Client: The target is an EfeO-type cupredoxin-like domain-containing protein from Vibrio, possibly just one domain of it: MVNWAKQWAVIALLMASGVAQANIHQWKETEYQTYSDKTHVKFKLINKFSKTAPFYVRIDDKKFPNKLMLSPDQEIELDITFDTPPGITSVKHVCTLMITGEENDYETCTKLTFKRY

The starting binder is a nanobody: DVQLQASGGGSVQAGGSLRLSCVASQNIFSQYVLGWYRQVPGSQRERVALIVDDDTFYAGSVEGRFTISRDNAKNSIYLQMNNLKPEDSAVYYCRAIKGGSYWGQGTQVTVSS

Consultant: The structures and the effect of every mutation are computed predictions rather than measurements.

Client: Numbering sequentially along each chain, say we engineer Gln31Asp and Asp54Arg into the binder. Gln31, in CDR1, rests against target Asp61; Asp54, in CDR2, has no steady partner. Predicted gain, loss, or no real change in binding?

Consultant: A predicted loss, so the starting design remains the reference. No reliable pose emerges. Either mutation could be responsible.

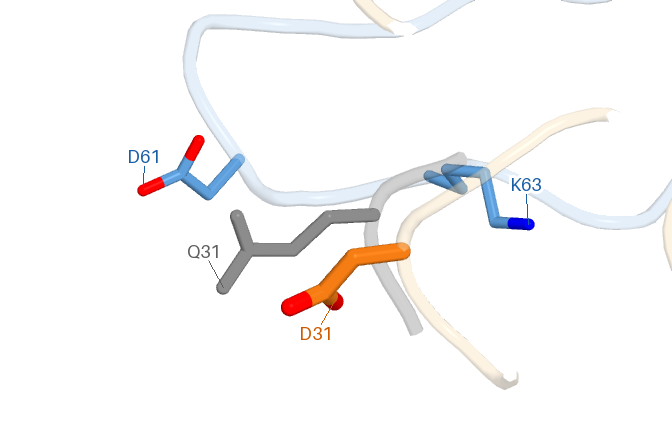
Gln31Asp near target Asp61 and Lys63, with the old side chain gray, the new one orange and target residues blue. Each close-up shows one of several predicted models, with close polar atoms joined by dashes; the text counts only contacts that most of the models share.

Client: Binder Val33, in CDR1, packs against target Leu97. What would you expect Val33Ile to do to binding?

Consultant: Probably weaken it. The binder's placement becomes uncertain. Isoleucine is just one carbon larger, so space here may be tight.

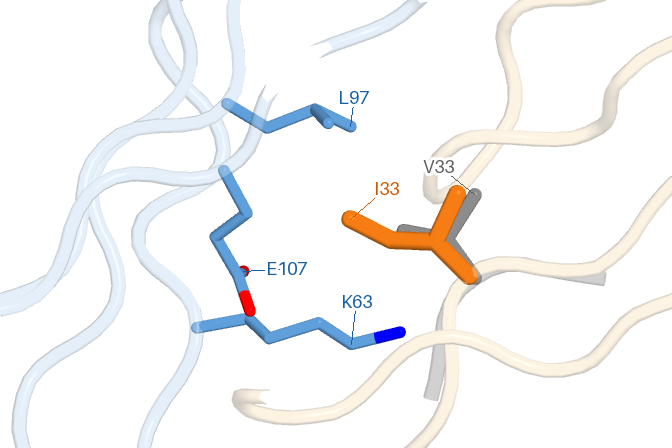
Val33Ile with target Lys63, Leu97 and Glu107.

Client: Compare Gln31Lys plus Leu50Tyr with the reference. Gln31 meets target Asp61, while Leu50, in CDR2, grazes target Ile99 and Asp105. Which is predicted to bind more tightly?

Consultant: The reference, by far. The variant has no dependable pose. Lysine could in principle pair with Asp61, while tyrosine may crowd position 50, but their effects cannot be separated.

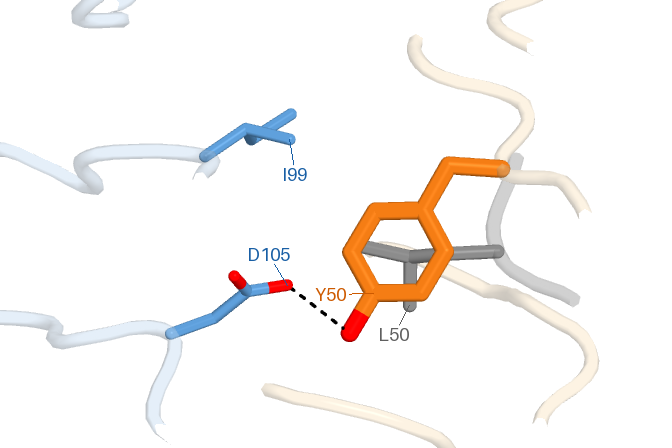
Leu50Tyr beside target Ile99 and Asp105.

Client: Say we introduce Phe29His and Leu50Asn. Phe29, in CDR1, hydrogen-bonds through the backbone to target Lys63, and Leu50 lies at the interface's edge. Gain, loss, or no real change?

Consultant: A large predicted loss, with no trustworthy pose. Both mutations make hydrophobic positions more polar, which might unsettle the nanobody's own packing.

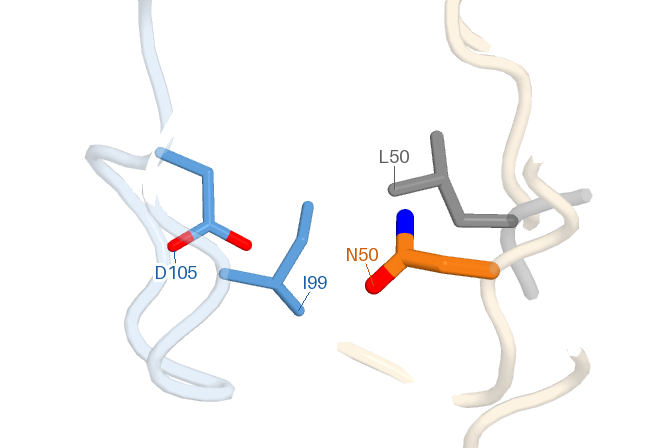
Leu50Asn near target Ile99 and Asp105.

Client: Binder Phe57, in CDR2, lies against target Pro54 and Ile99. What do you expect from Phe57Tyr?

Consultant: Probably stronger binding, and this becomes the reference. Tyr57 keeps both contacts, and also packs against and hydrogen-bonds to target Tyr56. The hydroxyl likely adds a polar anchor without sacrificing the ring's fit.

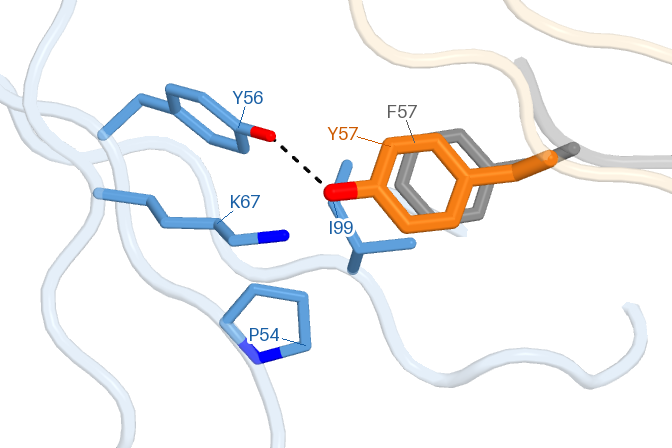
Phe57Tyr among target Pro54, Tyr56, Lys67 and Ile99.

Client: Compare Tyr32Phe plus Tyr57Val with that reference. Tyr32, in CDR1, has a backbone hydrogen bond to target Lys63; Tyr57 has the contacts just described. Which should bind more tightly?

Consultant: The reference, by a wide predicted margin. The variant cannot be placed reliably. Valine probably covers too little of Tyr57's patch, though Phe32 may contribute.

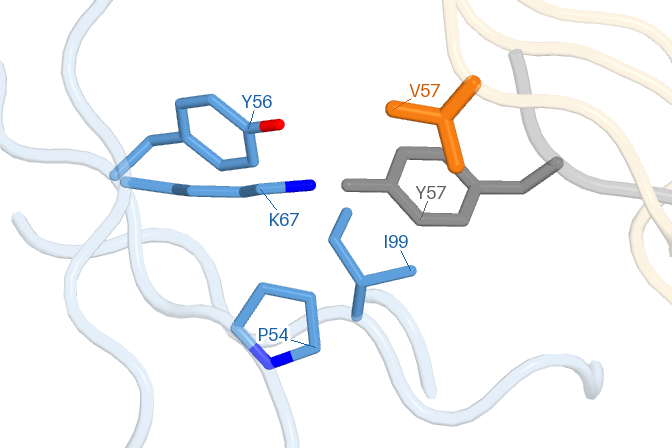
Tyr57Val with target Pro54, Tyr56, Lys67 and Ile99.

Client: Say we make Lys98Leu in CDR3, where the lysine packs against target Arg58 and forms a salt bridge with Asp61. Gain, loss, or no real change?

Consultant: A large predicted loss. Leucine still touches Arg58 but cannot pair with Asp61. In this design, that acid seems to need the lysine's positive charge.

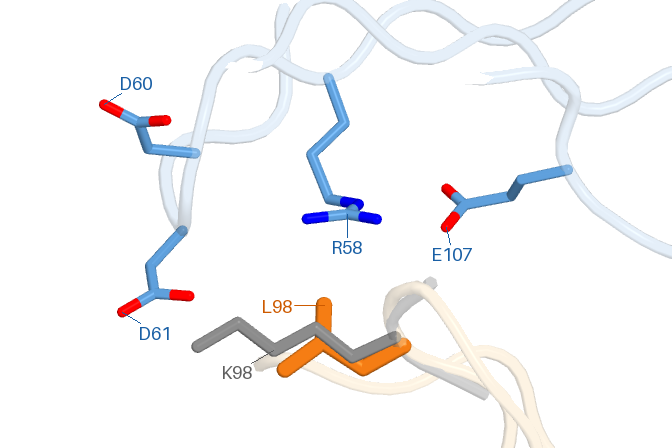
Lys98Leu near target Arg58, Asp60, Asp61 and Glu107.

Client: What would you expect of Val33Pro with Asp55Glu? Val33 touches target Leu97. Asp55, in CDR2, packs against and hydrogen-bonds to target Tyr56, and pairs with Lys67.

Consultant: Probably weaker binding. Pro33 still meets Leu97, and Glu55 keeps the hydrogen bond and salt bridge. Elsewhere, binder Tyr32 gains contacts with target Arg58 and Asp61, and binder Asp53 packs against target Lys63. However, Lys98 loses its bridge to Asp61, which may outweigh those additions.

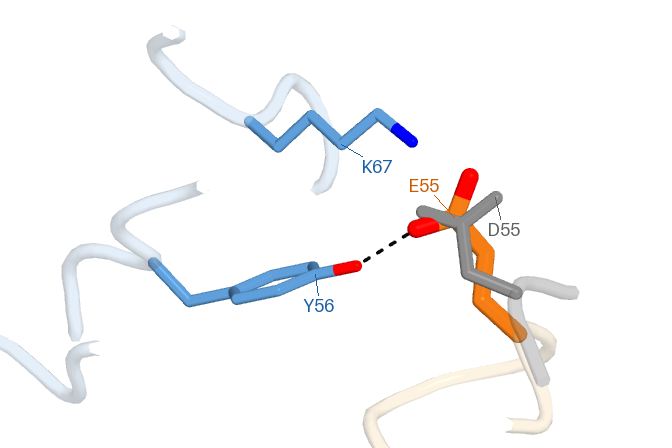
Asp55Glu beside target Tyr56 and Lys67.

Client: Compare Asp55Ser plus Tyr57Val with the reference, where both original residues hold target Tyr56 and Asp55 also pairs with Lys67. Which is predicted to bind more tightly?

Consultant: The reference, by far. No convincing pose remains. Removing the charge and the ring together plausibly strips CDR2 of much of its grip.

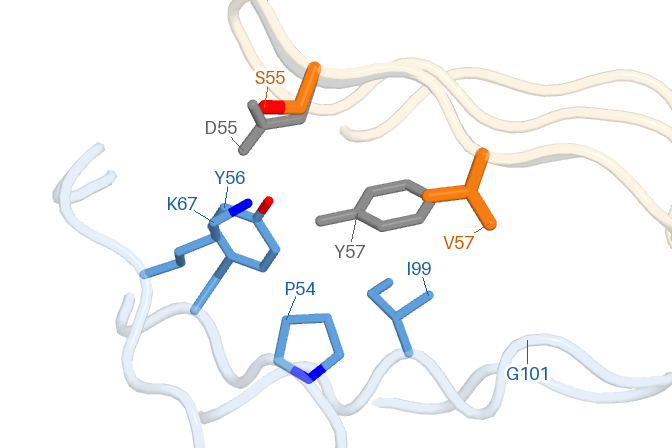
Tyr57Val and Asp55Ser, overlaid on the earlier design's pose, with target Pro54, Tyr56, Lys67 and Ile99.

Client: Say we try Leu50Phe and Tyr57Ile. Leu50 brushes target Ile99 and Asp105, while Tyr57 covers Pro54, Tyr56 and Ile99. Gain, loss, or no real change?

Consultant: A large predicted loss, and the pose is uncertain. A ring at binder position 50 apparently cannot make up for one removed at 57, and may itself be harmful.

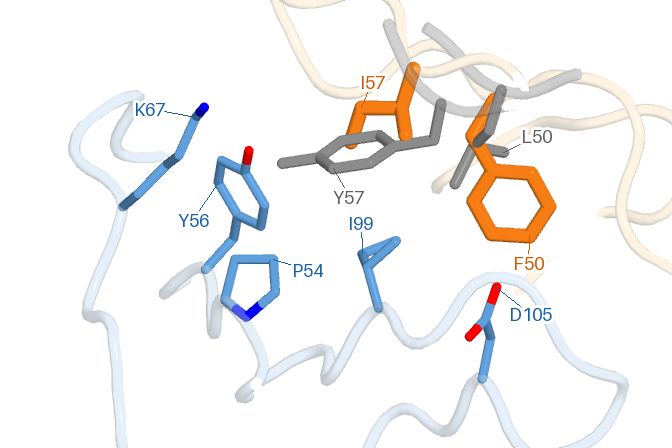
Tyr57Ile and Leu50Phe near target Pro54, Tyr56, Ile99 and Asp105.

Client: What would you expect from Gln31Asp with Tyr32Phe? The original residues contact target Asp61 and Lys63, respectively.

Consultant: Probably weaker binding. Asp31 puts a negative charge near Asp61, and Phe32 only skims Lys63, without the backbone hydrogen bond. Either change could account for it.

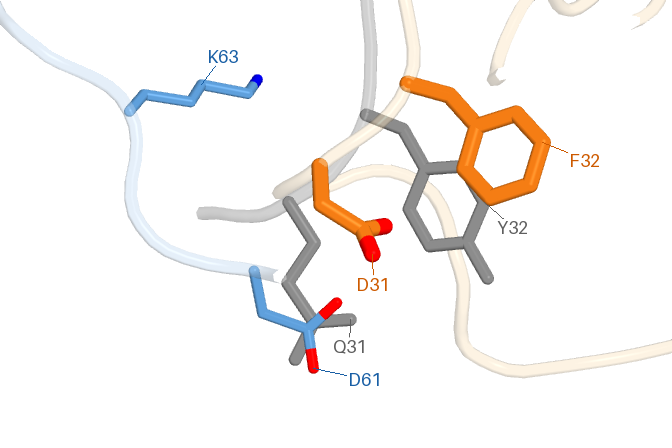
Gln31Asp and Tyr32Phe with target Asp61 and Lys63.

Client: Compare Gln31Glu plus Tyr57Phe with the reference, whose Gln31 touches target Asp61 and whose Tyr57 hydrogen-bonds to target Tyr56. Which should bind more tightly?

Consultant: The reference is predicted to, by a lot. The variant has no settled pose. Reverting to phenylalanine gives up a helpful hydroxyl, though glutamate's share of the loss is unclear.

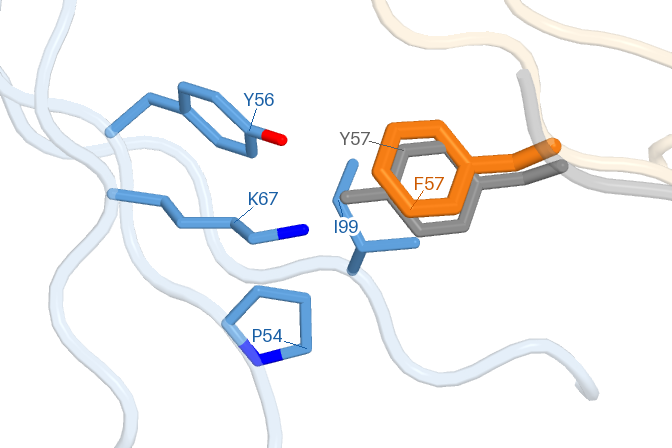
Tyr57Phe near target Pro54, Tyr56, Lys67 and Ile99.

Client: Say we make Tyr57Ile alone, replacing the ring that lies on target Pro54, Tyr56 and Ile99. Gain, loss, or no real change?

Consultant: A large predicted loss. Isoleucine still touches Tyr56 and Ile99 but loses Pro54 and the hydrogen bond. The pose shifts, breaking the salt bridges from binder Asp53 to target Lys63 and from binder Lys98 to target Asp61. Tyrosine thus seems to position the wider interface.

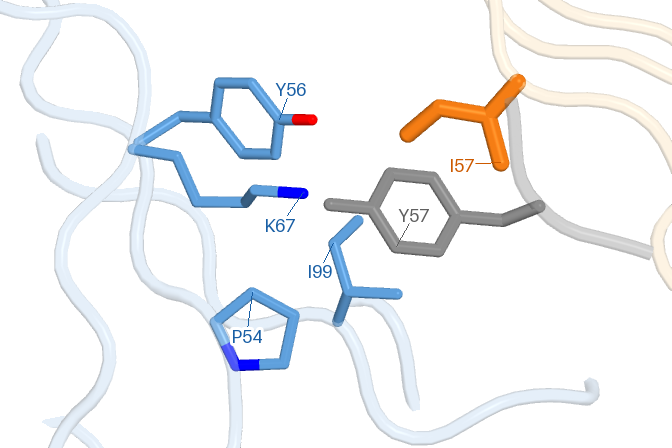
Tyr57Ile among target Pro54, Tyr56, Lys67 and Ile99.

Client: What would Ser30Asp with Lys98Arg do to predicted binding? Ser30, in CDR1, lightly touches target Asp61 and Lys63; Lys98 contacts Arg58 and pairs with Asp61.

Consultant: Probably nothing, so the reference stays. Asp30 gains a backbone hydrogen bond to Lys63. Arg98 preserves the packing and salt bridge, though its charge sits near Arg58's. The two bases appear to do similar jobs.

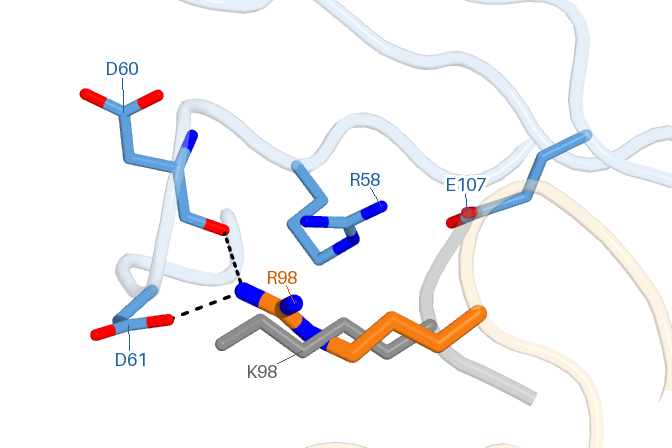
Lys98Arg with target Arg58, Asp60, Asp61 and Glu107.

Client: Compare Ser30Arg plus Gln31Glu with the reference, where Ser30 is peripheral and Gln31 rests on target Asp61. Which is predicted to bind more tightly?

Consultant: Neither; they look equivalent, and the reference stands. Arg30 hardly engages the target, while Glu31 packs against Asp61 despite their like charges. An acid is tolerable here, perhaps because the neighboring arginine offsets it.

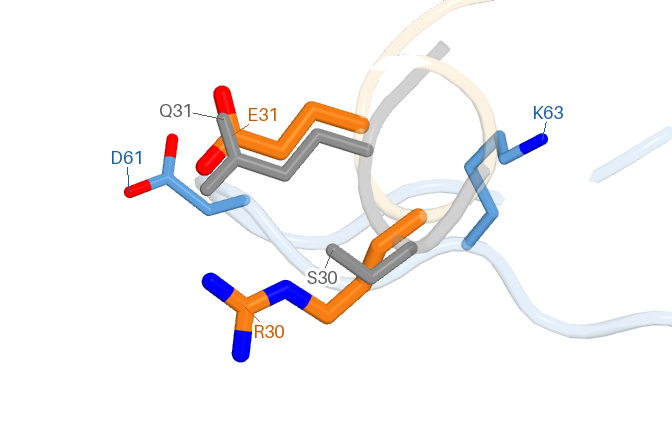
Gln31Glu and Ser30Arg near target Asp61 and Lys63.

Client: Say we introduce Asp55Gln and Gly99Asn. Asp55 holds target Tyr56 and Lys67; Gly99, in CDR3, has a backbone hydrogen bond to target Glu107. Gain, loss, or no real change?

Consultant: A large predicted loss, with no credible pose. Neutral glutamine cannot form the Lys67 salt bridge, a plausible cause, although Asn99 is not tested separately.

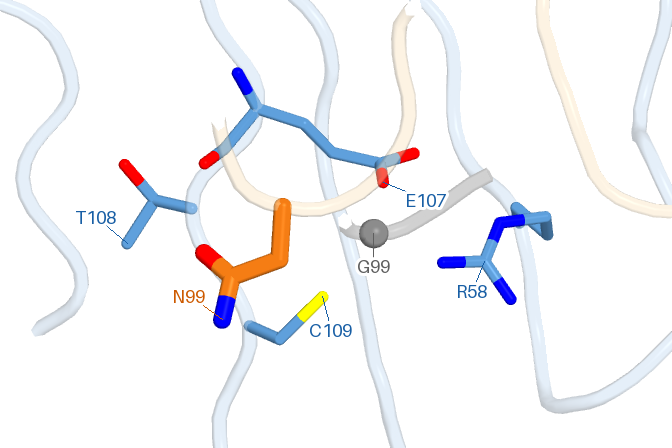
Gly99Asn near target Arg58, Glu107, Thr108 and Cys109.

Client: What would you expect from Tyr57Trp, at the binder position contacting target Pro54, Tyr56 and Ile99?

Consultant: Probably much weaker binding, and the placement becomes unreliable. Being aromatic seems insufficient: tryptophan is bulkier and lacks tyrosine's hydroxyl.

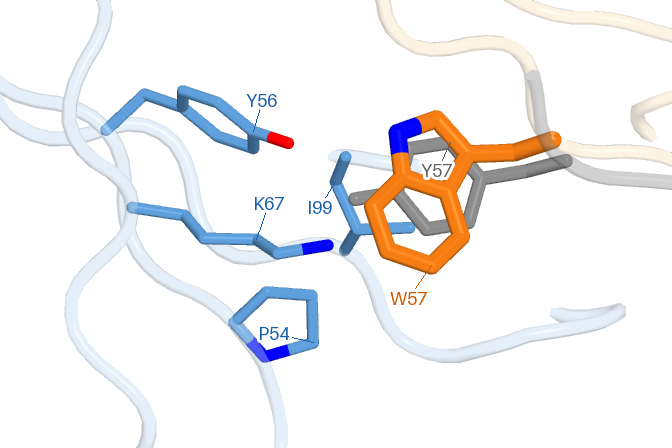
Tyr57Trp with target Pro54, Tyr56, Lys67 and Ile99.

Client: Compare Val33Thr plus Gly99Arg with the reference. Val33 packs against target Leu97, and Gly99 bonds to target Glu107 through the backbone. Which should bind more tightly?

Consultant: The variant is predicted to, and it becomes the reference. Thr33, about valine's size, keeps Leu97 and adds a hydrogen bond to target Arg58. Arg99 retains the backbone bond, pairs with target Asp60, hydrogen-bonds to His93 and packs against His93, Cys95 and Cys109.

Binder Gln31 and Asp53 also engage Arg58, and binder Gly100 gains a backbone bond to Glu107. Arginine probably fills space that glycine left empty, but either mutation may drive the gain.

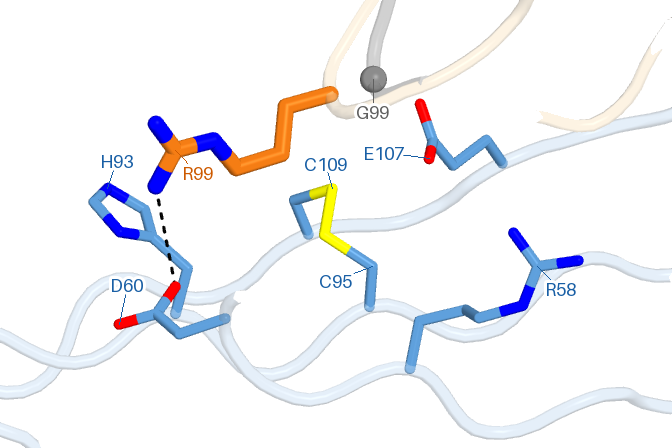
Gly99Arg among target Arg58, Asp60, His93, Cys95, Glu107 and Cys109.

Client: Say we add Gln31Asn and Lys98Leu. Gln31 now has a backbone hydrogen bond to target Arg58, and Lys98 pairs with target Asp61. Gain, loss, or no real change?

Consultant: A predicted gain, so both carry forward. Asn31 keeps the Arg58 bond and adds one to Asp61's backbone, while Leu98 packs against both residues. Binder Asp53 gains contact with target Tyr56, though binder Val52 loses target Leu97 and Arg99 loses its His93 hydrogen bond.

Lys98Leu alone fared very badly earlier. Here Arg99 pairs with Asp61, which may make the lysine dispensable, although Asn31 could also explain the difference.

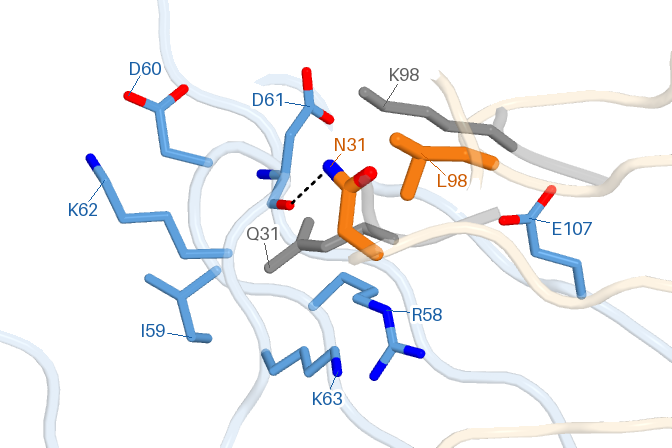
Gln31Asn and Lys98Leu near target Arg58, Asp60, Asp61, Lys63 and Glu107.

Client: Which design is best overall?

Consultant: This one, carrying Gln31Asn, Val33Thr, Phe57Tyr, Lys98Leu and Gly99Arg. It has a confidently modelled interface and is predicted to bind far better than the start: DVQLQASGGGSVQAGGSLRLSCVASQNIFSNYTLGWYRQVPGSQRERVALIVDDDTYYAGSVEGRFTISRDNAKNSIYLQMNNLKPEDSAVYYCRAILRGSYWGQGTQVTVSS

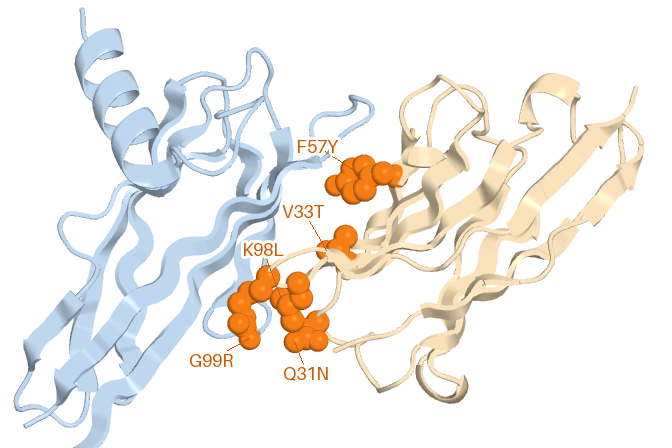
The final complex, with the target pale blue, the binder pale orange and side chains that differ from the start as orange spheres.

Client: What does this target want from a binder?

Consultant: The predictions favor tyrosine at binder position 57, covering target Pro54 and Ile99 and hydrogen-bonding to Tyr56. They also favor complementary charges: binder Asp55 with target Lys67, binder Asp53 with target Arg58, and framework Arg47 with target Asp105.

In CDR1, they favor a compact residue at 33 against target Leu97, and a neutral amide at 31 near Arg58 and Asp61. In CDR3, they favor arginine at 99, reaching target Asp61, His93 and Cys95, with backbone bonds from 99 and 100 to Glu107.

They argue against replacing Tyr57, enlarging position 33, or removing the charge at 98 unless another residue can pair with Asp61. Replacing Leu50 or neutralizing Asp55 also looks risky, though those changes appear only alongside other mutations.